# Antibody variants against a DUF1735 domain-containing protein

The target was a DUF1735 domain-containing protein from Bacteroidota: MAITLWSACKKDYPVDEDGLLITSRTECYVSNFELLGTDYVTVRTKAAVIDTLAQTIRVEVFNGTDLKNLYPQFSLITDAKLDPKIVGKVDFSNLASPKVWTVVSGNRQVRKPYTVYITVQPR

The starting antibody Fv, with VH and VL each numbered sequentially, was: VH: QVQLVQSGAEVKKPGASVKVSCKGSGYTFNDYAMHWVRQAPGQRLEWIGEIRHKYGEIYYNQKFKGRVTLTVDISASTAYMELSSLRSEDTAVYYCARKKLAKKVENGFDVWGQGTLVTVSS VL: DVVMTQSPLSLPVTPGEPASISCRSSQSLLLSNGNNLLNWYLQKPGQSPQLLIYGGSNRFSGVPDRFSGSGSGTDFTLKISRVEAEDVGVYYCMQTFEKPRTFGQGTKVEIK

The predicted pose of the binder on its target:
Amino acid sequence: MAITLWSACKKDYPVDEDGLLITSRTECYVSNFELLGTDYVTVRTKAAVIDTLAQTIRVEVFNGTDLKNLYPQFSLITDAKLDPKIVGKVDFSNLASPKVWTVVSGNRQVRKPYTVYITVQPR
Amino acid sequence: QVQLVQSGAEVKKPGASVKVSCKGSGYTFNDYAMHWVRQAPGQRLEWIGEIRHKYGEIYYNQKFKGRVTLTVDISASTAYMELSSLRSEDTAVYYCARKKLAKKVENGFDVWGQGTLVTVSS
Amino acid sequence: DVVMTQSPLSLPVTPGEPASISCRSSQSLLLSNGNNLLNWYLQKPGQSPQLLIYGGSNRFSGVPDRFSGSGSGTDFTLKISRVEAEDVGVYYCMQTFEKPRTFGQGTKVEIK
């Protein structure tokens, strides 16, 4: 007796490779961006400017900030995630080469890269 | 012994801010996300948000409209919840609770802090 | 938001007798792998909540076997086979299928 597999239904993978639930949401944006020093105190002089159309984050940091040892934090829309994952400290010292993180929607099908531009407060 | 120990009760006026701390001990702090939940008198439990500090990811309940800020001091194994622009309806007991960061296992909130009463009154 | 509805809201019990608490969600909490994203908590008087059941039916470590969770999809039940005096408190179901996480109203279990 042959086993016939019906492939009519799509495979439903309720969690992704990071153990996060896959939902129907398509939204892909950042609502806040925080940047902490090694003392876990903000190094931002003011709130980051986030442009969800241009997909940019612009943040000014205090003069004298150690740009090599920062902890970025992204406040994400419901069910979204970051790619690549942030693990530990991030080096932002190359200001001419801004870093990019992709926001991945809850359904994992919409991907929007966000470019993080850092400026240092003038003396 | 695994513990989450929260800061003491606070009395605040409307429009002020409060920052509640939650110090973890007896476990690897970075292996867990920290969640915050509140309970107003006579009301059900209400989820405020979570911080996956290992991964720099924060999720808020949009009900709070940007009034909540979650942070962590990893070196002190301490999570913080700050709630700004306080209103009388923010009077509640605020809890921290941990959840294992795991790819394939739902473990729930297995350890809770003792709660912090925040009273907002004029 | 997923709405969680508990029944009854108040449950007076005689010690040694069974108790049953219902929880219904406004949408299915069942994953395609057969897991339900539903947890049960007990909040004893004057205490913070404690985890009893995760994933619909799995007892958390150290929870007595008189507690059991059952159900799937939208309808869930917590049973206490023989209620003891230490079981008094408010029982909450919580869904983890969607953010924001949401709780039921609570079921107050008390000794009559």
């Amino acid at each position: 007796m042959a086993i016939t597999l019906w492939s009519a239904c799509k495979k439903d993978y309720p969690v992704d490779e990071d153990g996060l639930l896959i939902t129907s949401r398509t939204e892909c944006y950042v609502s806040n961006f925080e940047l902490l020093g090694t003392d876990y105190v903000t190094v931002r002089t003011k709130a980051a400017v986030i442009d969800t159309l241009a997909q940019t984050i612009r943040v000014e940091v205090f003069n004298g900030t150690d740009l090599k040892n920062l902890y970025p934090q992204f406040s994400l829309i419901t069910d979204a995630k970051l790619d690549p994952k942030i693990v530990g400290k991030v080096d932002f010292s190359n200001l001419a080469s801004p870093k990019v993180w992709t926001v991945v929607s809850g359904n994992r099908q919409v991907r929007k890269p966000y470019t993080v531009y850092i400026t240092v407060q003038p003396r | 012994q695994v513990q989450l120990v929260q800061s003491g009760a606070e009395v605040k006026k409307p429009g002020a801010s409060v920052k509640v701390s939650c110090k973890g001990s007896g476990y690897t702090f970075n292996d867990y996300a920290m969640h915050w939940v509140r309970q107003a008198p006579g009301q059900r439990l209400e989820w405020i948000g979570e911080i996956r500090h290992k991964y720099g990811e924060i999720y808020y309940n949009q009900k709070f409209k940007g009034r909540v800020t979650l942070t962590v001091d990893i070196s002190a194994s301490t999570a913080y919840m700050e709630l700004s622009s306080l209103r009388s309806e923010d009077t509640a007991v605020y809890y921290c609770a941990r959840k294992k960061l795991a790819k394939k296992v739902e473990n729930g909130f297995d350890v809770w802090g003792q709660g912090t009463l925040v009273t907002v009154s004029s | 938001d997923v709405v969680m509805t508990q029944s009854p809201l108040s449950l007076p019990v005689t010690p040694g007798e069974p108790a049953s608490i219902s929880c219904r969600s406004s949408q299915s909490l069942l994953l395609s792998n057969g897991n339900n994203l539903l947890n049960w908590y007990l909040q004893k008087p004057g205490q913070s909540p404690q985890l009893l059941i995760y994933g619909g039916s799995n007892r958390f470590s150290g929870v007595p076997d008189r507690f059991s969770g059952s159900g799937s999809g939208t309808d869930f039940t917590l049973k206490i086979s023989r209620v003891e005096a230490e079981d008094v408190g408010v029982y909450y179901c919580m869904q983890t299928f969607e953010k924001p996480r949401t709780f039921g109203q609570g079921t107050k279990v008390e000794i009559k």

All structures and binding effects came from building and scoring computer models, and none was measured.

## CDR-H2 and the target's strands

The first mutant, VH G56→F/Y59→K, took the starting design as its baseline. G56 had formed a backbone-to-backbone hydrogen bond with target F74, while Y59 had rested against target L76 and A80 and hydrogen-bonded to the A80 backbone. Predicted affinity fell sharply, and the baseline stood. The complex could not be modelled reliably. A phenyl ring may not have fitted where the backbones met, or lysine may have been a poor substitute for an aromatic surface.

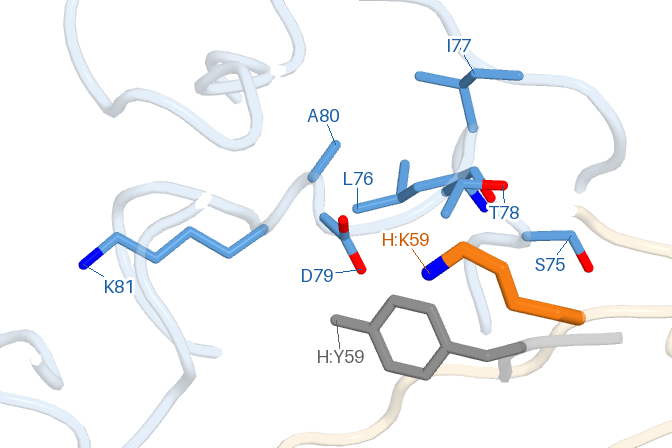
VH Y59→K is shown near target L76 and A80, with the old side chain gray, the new one orange and the target's residues blue. The close-ups each come from a single predicted structure, whose polar contacts are dashed; some don't hold up in repeat predictions, and the text doesn't count them.

VH I51→Y/Y59→V changed the same tyrosine, along with an isoleucine that had only grazed target Q73. This mutant was inferior by the score and was set aside. Its binding geometry was uncertain. Valine is hydrophobic but short and has no hydroxyl, so it probably could not replace tyrosine's contacts with target L76 and A80, although the added bulk at VH 51 could also have been responsible.

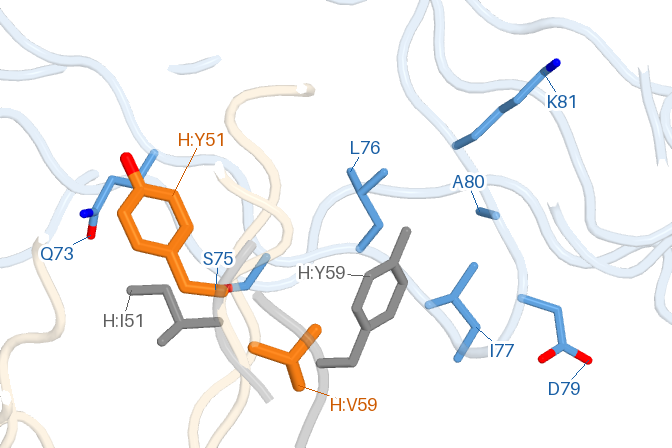
VH I51→Y/Y59→V is shown with target Q73, L76 and A80.

VH R52→Y replaced an arginine that had lain against target L20. Predicted affinity dropped steeply, so arginine stayed. No dependable structure emerged to show why. Arginine can lay its flexible hydrocarbon stem along a leucine while keeping its charged tip in water, an arrangement that a rigid ring may have been unable to copy.

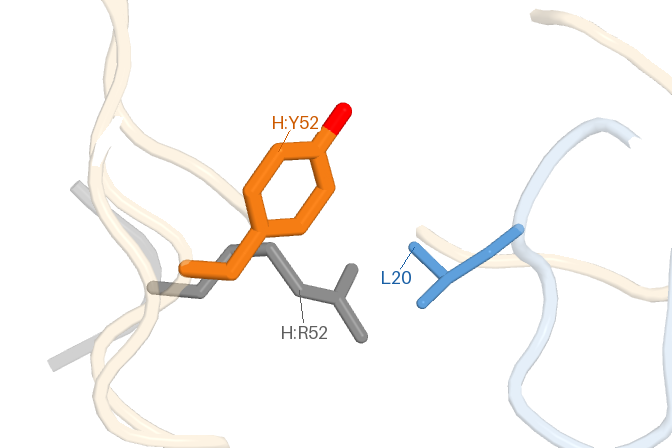
VH R52→Y is shown beside target L20.

In VH R52→M/Y55→W, the residue touching target L20 changed together with a tyrosine that had leaned on target K85. The pair scored below the baseline and was dropped. The model left its placement unresolved. Methionine kept a flexible chain but lacked arginine's polar tip, and tryptophan needed more room than tyrosine, so either could have accounted for the loss.

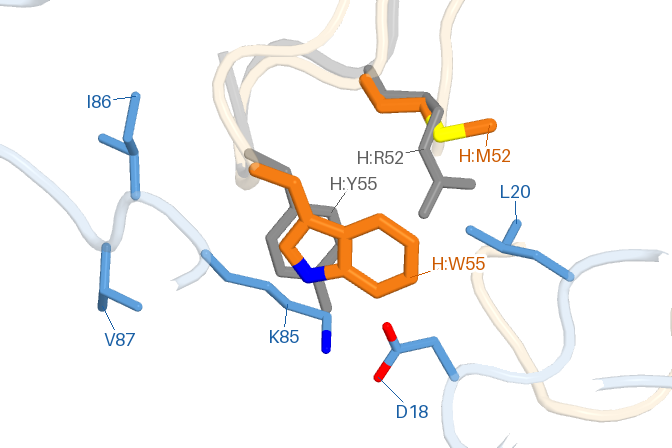
VH R52→M/Y55→W is shown with target L20, K85 and V87.

## CDR-L3 near target Y13 and L21

VL F97→L altered a phenylalanine that had contacted target L21. Predicted affinity rose, and this mutant became the baseline. The leucine sat against target Y13 instead. A smaller side chain that remained hydrophobic may have let VL settle more comfortably against this target loop.

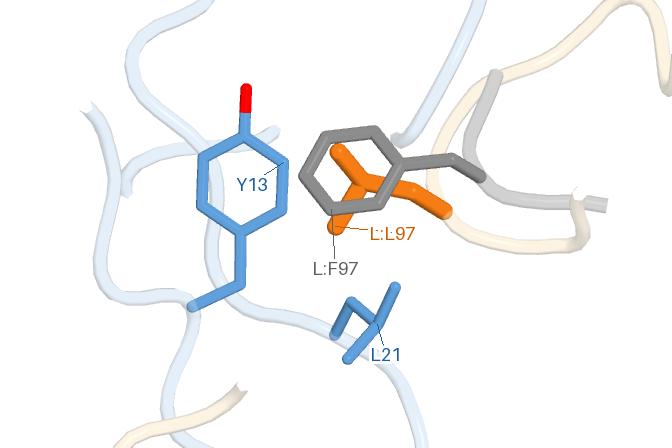
VL F97→L is shown with target Y13 and L21.

## CDR-H2 and the CDR3 loops

With VL L97 in place, the next mutant was VH I58→W/K103→N. I58 had paired its backbone with those of target F74 and L76 and touched target S75, while K103, in CDR-H3, had met target E17 and G19. The mutant was far inferior by the score and was not kept. Its contacts could not be assigned with confidence. Tryptophan might have pushed the paired backbones apart, though a cost from losing the lysine could not be excluded.

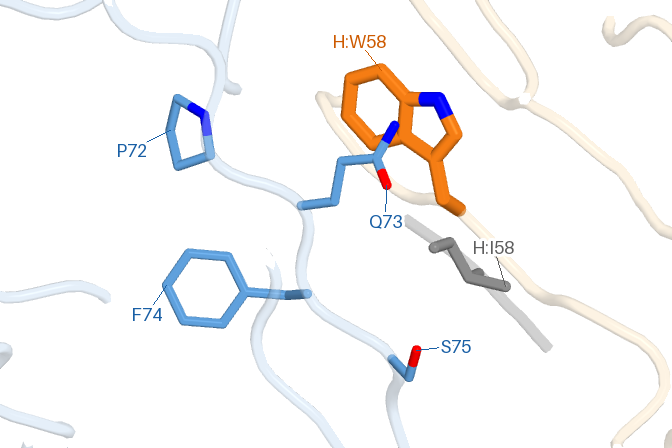
VH I58→W is shown against target P72, Q73, F74 and S75.

VH R52→Y/Y55→F revisited the residues lying against target L20 and K85, respectively. A large fall in predicted affinity left the baseline unchanged. There was no trustworthy model of the complex. Because R52→Y had been very costly alone, it was the likelier cause, and little could be learned about removing the hydroxyl from VH Y55.

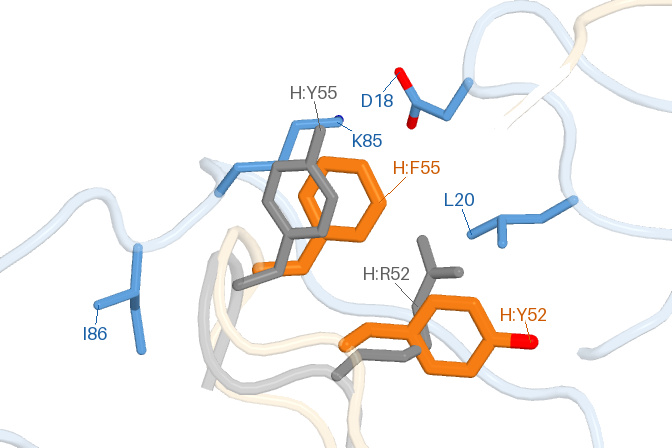
VH R52→Y/Y55→F is shown with target D18, L20, K85 and I86.

VH I58→H changed only the residue whose backbone had bonded to target F74 and L76. It scored far below the baseline and was discarded. The antibody could not be placed with any certainty. Backbone hydrogen bonds require two chains to approach closely, and a flat imidazole ring may have obstructed that approach.

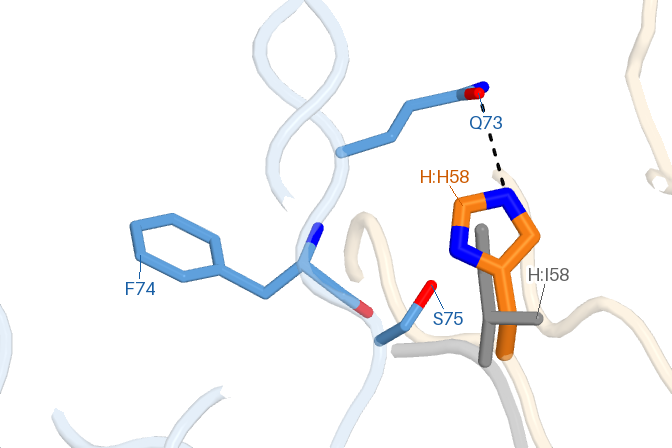
VH I58→H is shown beside target Q73, F74 and S75.

VH I58→F put a nonpolar ring at the same position, where isoleucine had touched target S75. Again predicted affinity fell heavily, and isoleucine remained. Although this mutant also lacked a reliable structure, the comparison was useful. Polar and nonpolar rings had both fared badly, which pointed to size or shape as the problem.

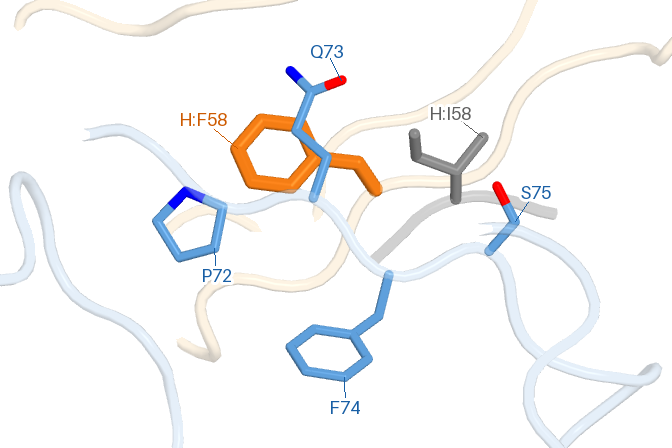
VH I58→F is shown with target P72, Q73, F74 and S75.

In CDR-L3, VL K99→R exchanged one positive residue for another. The lysine had made only glancing contact with target R25, T78 and D79. By the score, the mutant was much inferior, so lysine was retained. No clear binding arrangement was found, and the faint original contacts did not explain so large a loss. Arginine's broader tip may have fitted poorly.

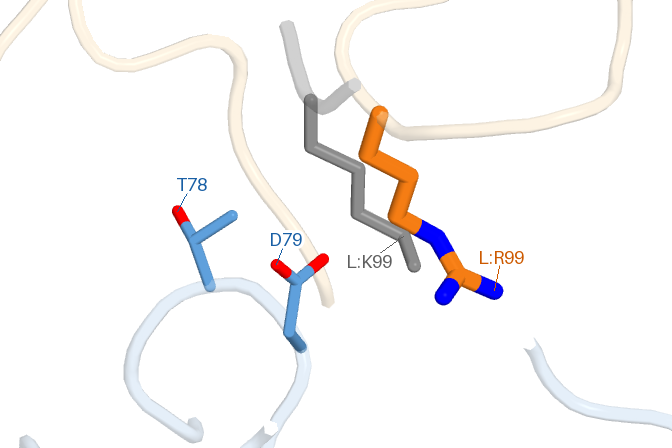
VL K99→R is shown near target T78 and D79.

VH I58→T placed a smaller, polar side chain on the residue that had paired with target F74 and L76 and lain against target S75. Predicted affinity was essentially unchanged, and the baseline kept isoleucine. Threonine preserved the backbone pairing, touched target Q73 and hydrogen-bonded to target S75, while VH L70 gained a backbone hydrogen bond to target Q73. Like isoleucine, threonine branches at its first side-chain carbon and suits an extended backbone. Its new hydrogen bond may only have repaid the cost of taking polar groups out of water.

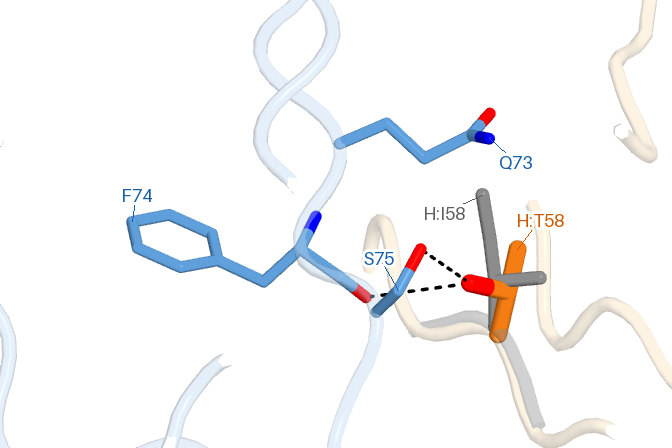
VH I58→T is shown alongside target Q73, F74 and S75.

VL L97→N swapped the leucine resting on target Y13 for a polar residue of similar size. The result was a steep decline in predicted affinity, and leucine stayed. The modelled complex was too uncertain to interpret. With leucine ahead of phenylalanine and far ahead of asparagine, this position seemed to favor a moderately sized hydrophobic group.

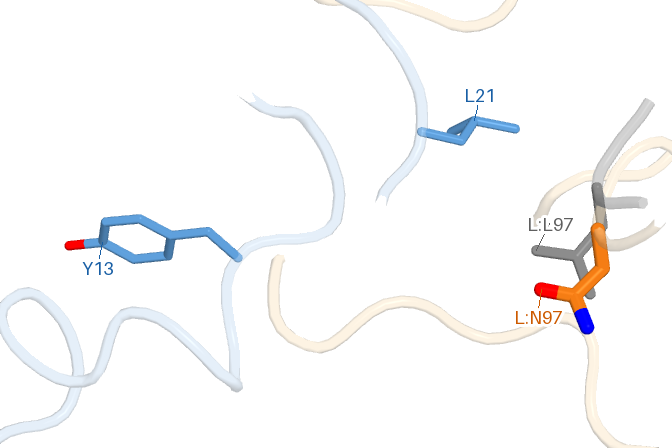
VL L97→N is shown with target Y13 and L21.

VH R52→M/A102→N combined a change at the contact with target L20 and one at a CDR-H3 alanine that had just brushed target G19. The mutant proved far inferior by the score and was not carried forward. It gave no credible structure. Asparagine might have crowded the target loop, but every mutant lacking VH R52 had lost ground, so the cause remained ambiguous.

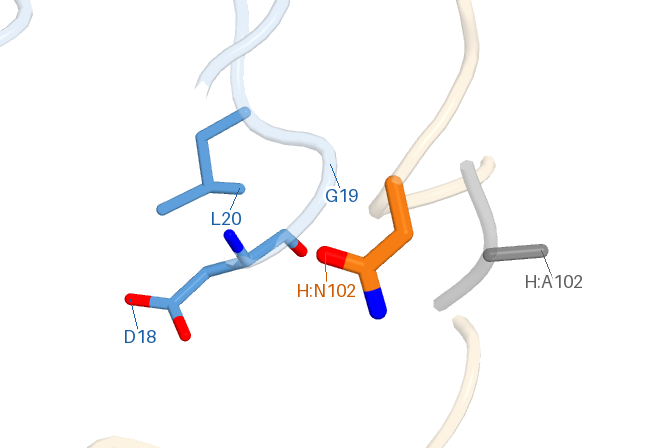
VH A102→N is shown near target D18, G19 and L20.

VH Y55→V/I58→S shortened both the tyrosine on target K85 and the isoleucine on target S75. Predicted affinity fell, and the baseline held. Valine lost the K85 contact and scarcely reached target I86. Serine kept the backbone bonds to target F74 and L76 and hydrogen-bonded to target S75. Elsewhere, VH I51 came against target Q73 and VH K103 against target D18. Since threonine had been tolerated at VH 58, the missing aromatic contact was a plausible cause, although serine's lack of branching could also have mattered.

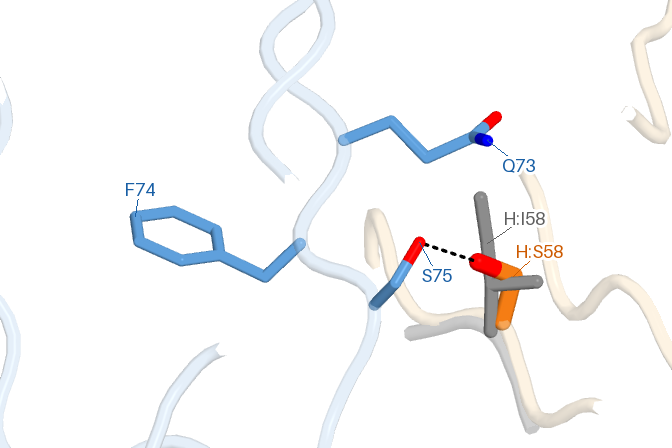
VH I58→S is shown with target Q73, F74 and S75.

## CDR-L1 near target D12

VL L31→D/S32→E introduced neighboring acidic residues. L31 had contacted target Y13 and L21, and S32 had hydrogen-bonded to target D12. The score put this mutant far behind the baseline, and neither mutation was kept. Its position on the target was poorly defined. This stretch of the target already carried D12, E17 and D18, so charge repulsion was a reasonable explanation, perhaps compounded by the loss of leucine's hydrophobic contacts.

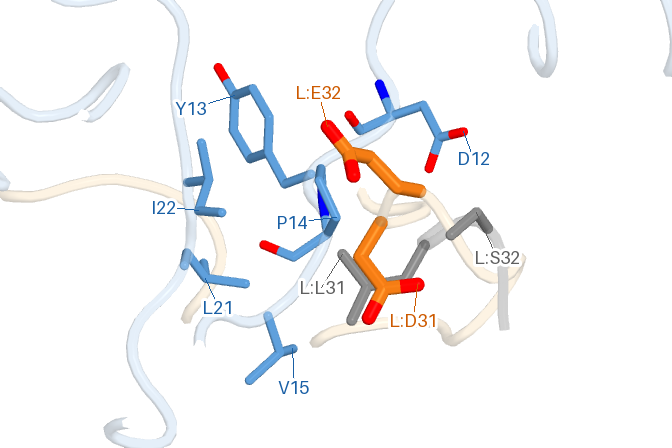
VL L31→D/S32→E, laid onto the baseline's pose, is shown with target D12, Y13, P14 and L21.

## CDR-H2 near target L76

VH Y59→W enlarged the aromatic residue that had rested on target L76 and hydrogen-bonded to the backbone of target A80. Predicted affinity rose sharply, and the mutation joined VL F97→L in the baseline. Tryptophan kept both interactions and also reached target L20 and T78, while VL K99 gained a backbone hydrogen bond to target R25. The indole probably suited this site because it covered more surface while still offering a hydrogen-bond donor. Neither lysine nor valine, each tried alongside another mutation, had offered both a ring and a donor.

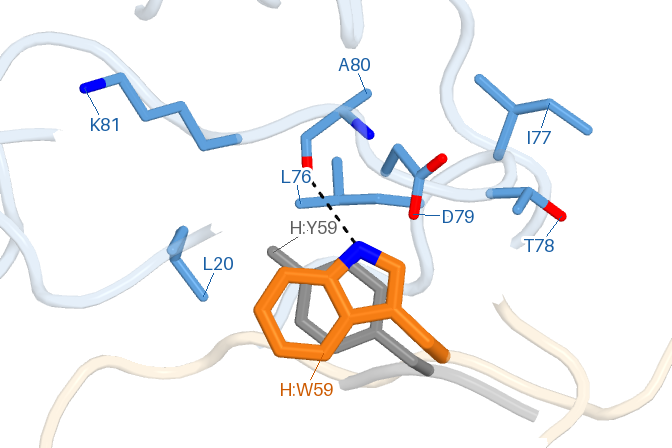
VH Y59→W is shown among target L20, L76, T78 and A80.

## CDR-H3 and CDR-L1 along the target loop

VH V105→P/VL L31→N changed a valine that had touched target V15 and a leucine that had touched target Y13 and L21. The mutant was superior by the score and became the baseline. Proline contacted both target V15 and L21, while asparagine stayed against target Y13 and hydrogen-bonded to its backbone. VL Q27 gained a hydrogen bond to target Y13, and VH K103 gained contact with target G19. VH R52 also came close to target K85, a potentially unfavorable meeting of positive charges.

Proline may have stiffened CDR-H3 and covered target L21 as VL 31 let go of it, while asparagine supplied a polar contact without aspartate's charge. Neither mutation was tested alone, so the gain belonged to the pair.

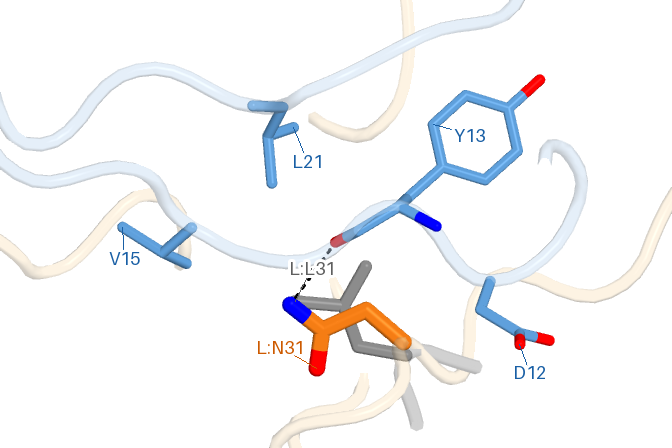
VL L31→N is shown with target D12, Y13, V15 and L21.

## The whole interface

The best design carried VH Y59→W/V105→P and VL L31→N/F97→L. Its predicted affinity was far above that of the start, and its interface was modelled with confidence.

Its sequence was: VH: QVQLVQSGAEVKKPGASVKVSCKGSGYTFNDYAMHWVRQAPGQRLEWIGEIRHKYGEIWYNQKFKGRVTLTVDISASTAYMELSSLRSEDTAVYYCARKKLAKKPENGFDVWGQGTLVTVSS VL: DVVMTQSPLSLPVTPGEPASISCRSSQSLLNSNGNNLLNWYLQKPGQSPQLLIYGGSNRFSGVPDRFSGSGSGTDFTLKISRVEAEDVGVYYCMQTLEKPRTFGQGTKVEIK

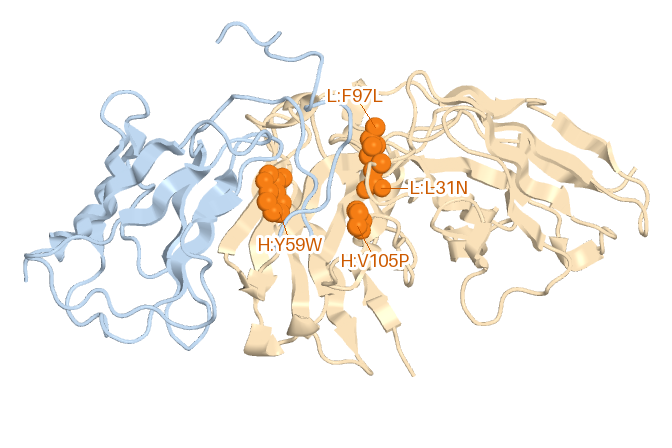
The whole final complex is shown with the target pale blue, the binder pale orange and the side chains that differ from the start as orange spheres.

The predictions favored a binder whose CDR-H2 backbone paired with target F74 and L76 through VH G56 and I58. Position 58 suited a compact, branched residue, either isoleucine or threonine. Next door, VH 59 did best with tryptophan, which spanned target L20, L76 and T78 and bonded to the A80 backbone. The scores also supported keeping VH R52 against target L20 and, less directly, VH Y55 against target K85. VH E57 on target L76 and L82, and the VH framework on target Y40, contributed contacts that were never varied.

Along the target loop from D12 to L21, the predictions favored a medium-sized hydrophobic residue at VL 97, and proline at VH 105 together with a neutral hydrogen-bonding residue at VL 31. At VL 99 they preferred lysine, which formed a salt bridge with target D79 in the final model.

The clearest things to avoid, by the score, were rings at VH 58, tyrosine at VH 52, asparagine at VL 97 and arginine at VL 99. Evidence from paired mutations also argued against bulk at VH 56, nonaromatic residues at VH 59, and an acidic pair at VL 31 and 32 facing the target's acidic loop.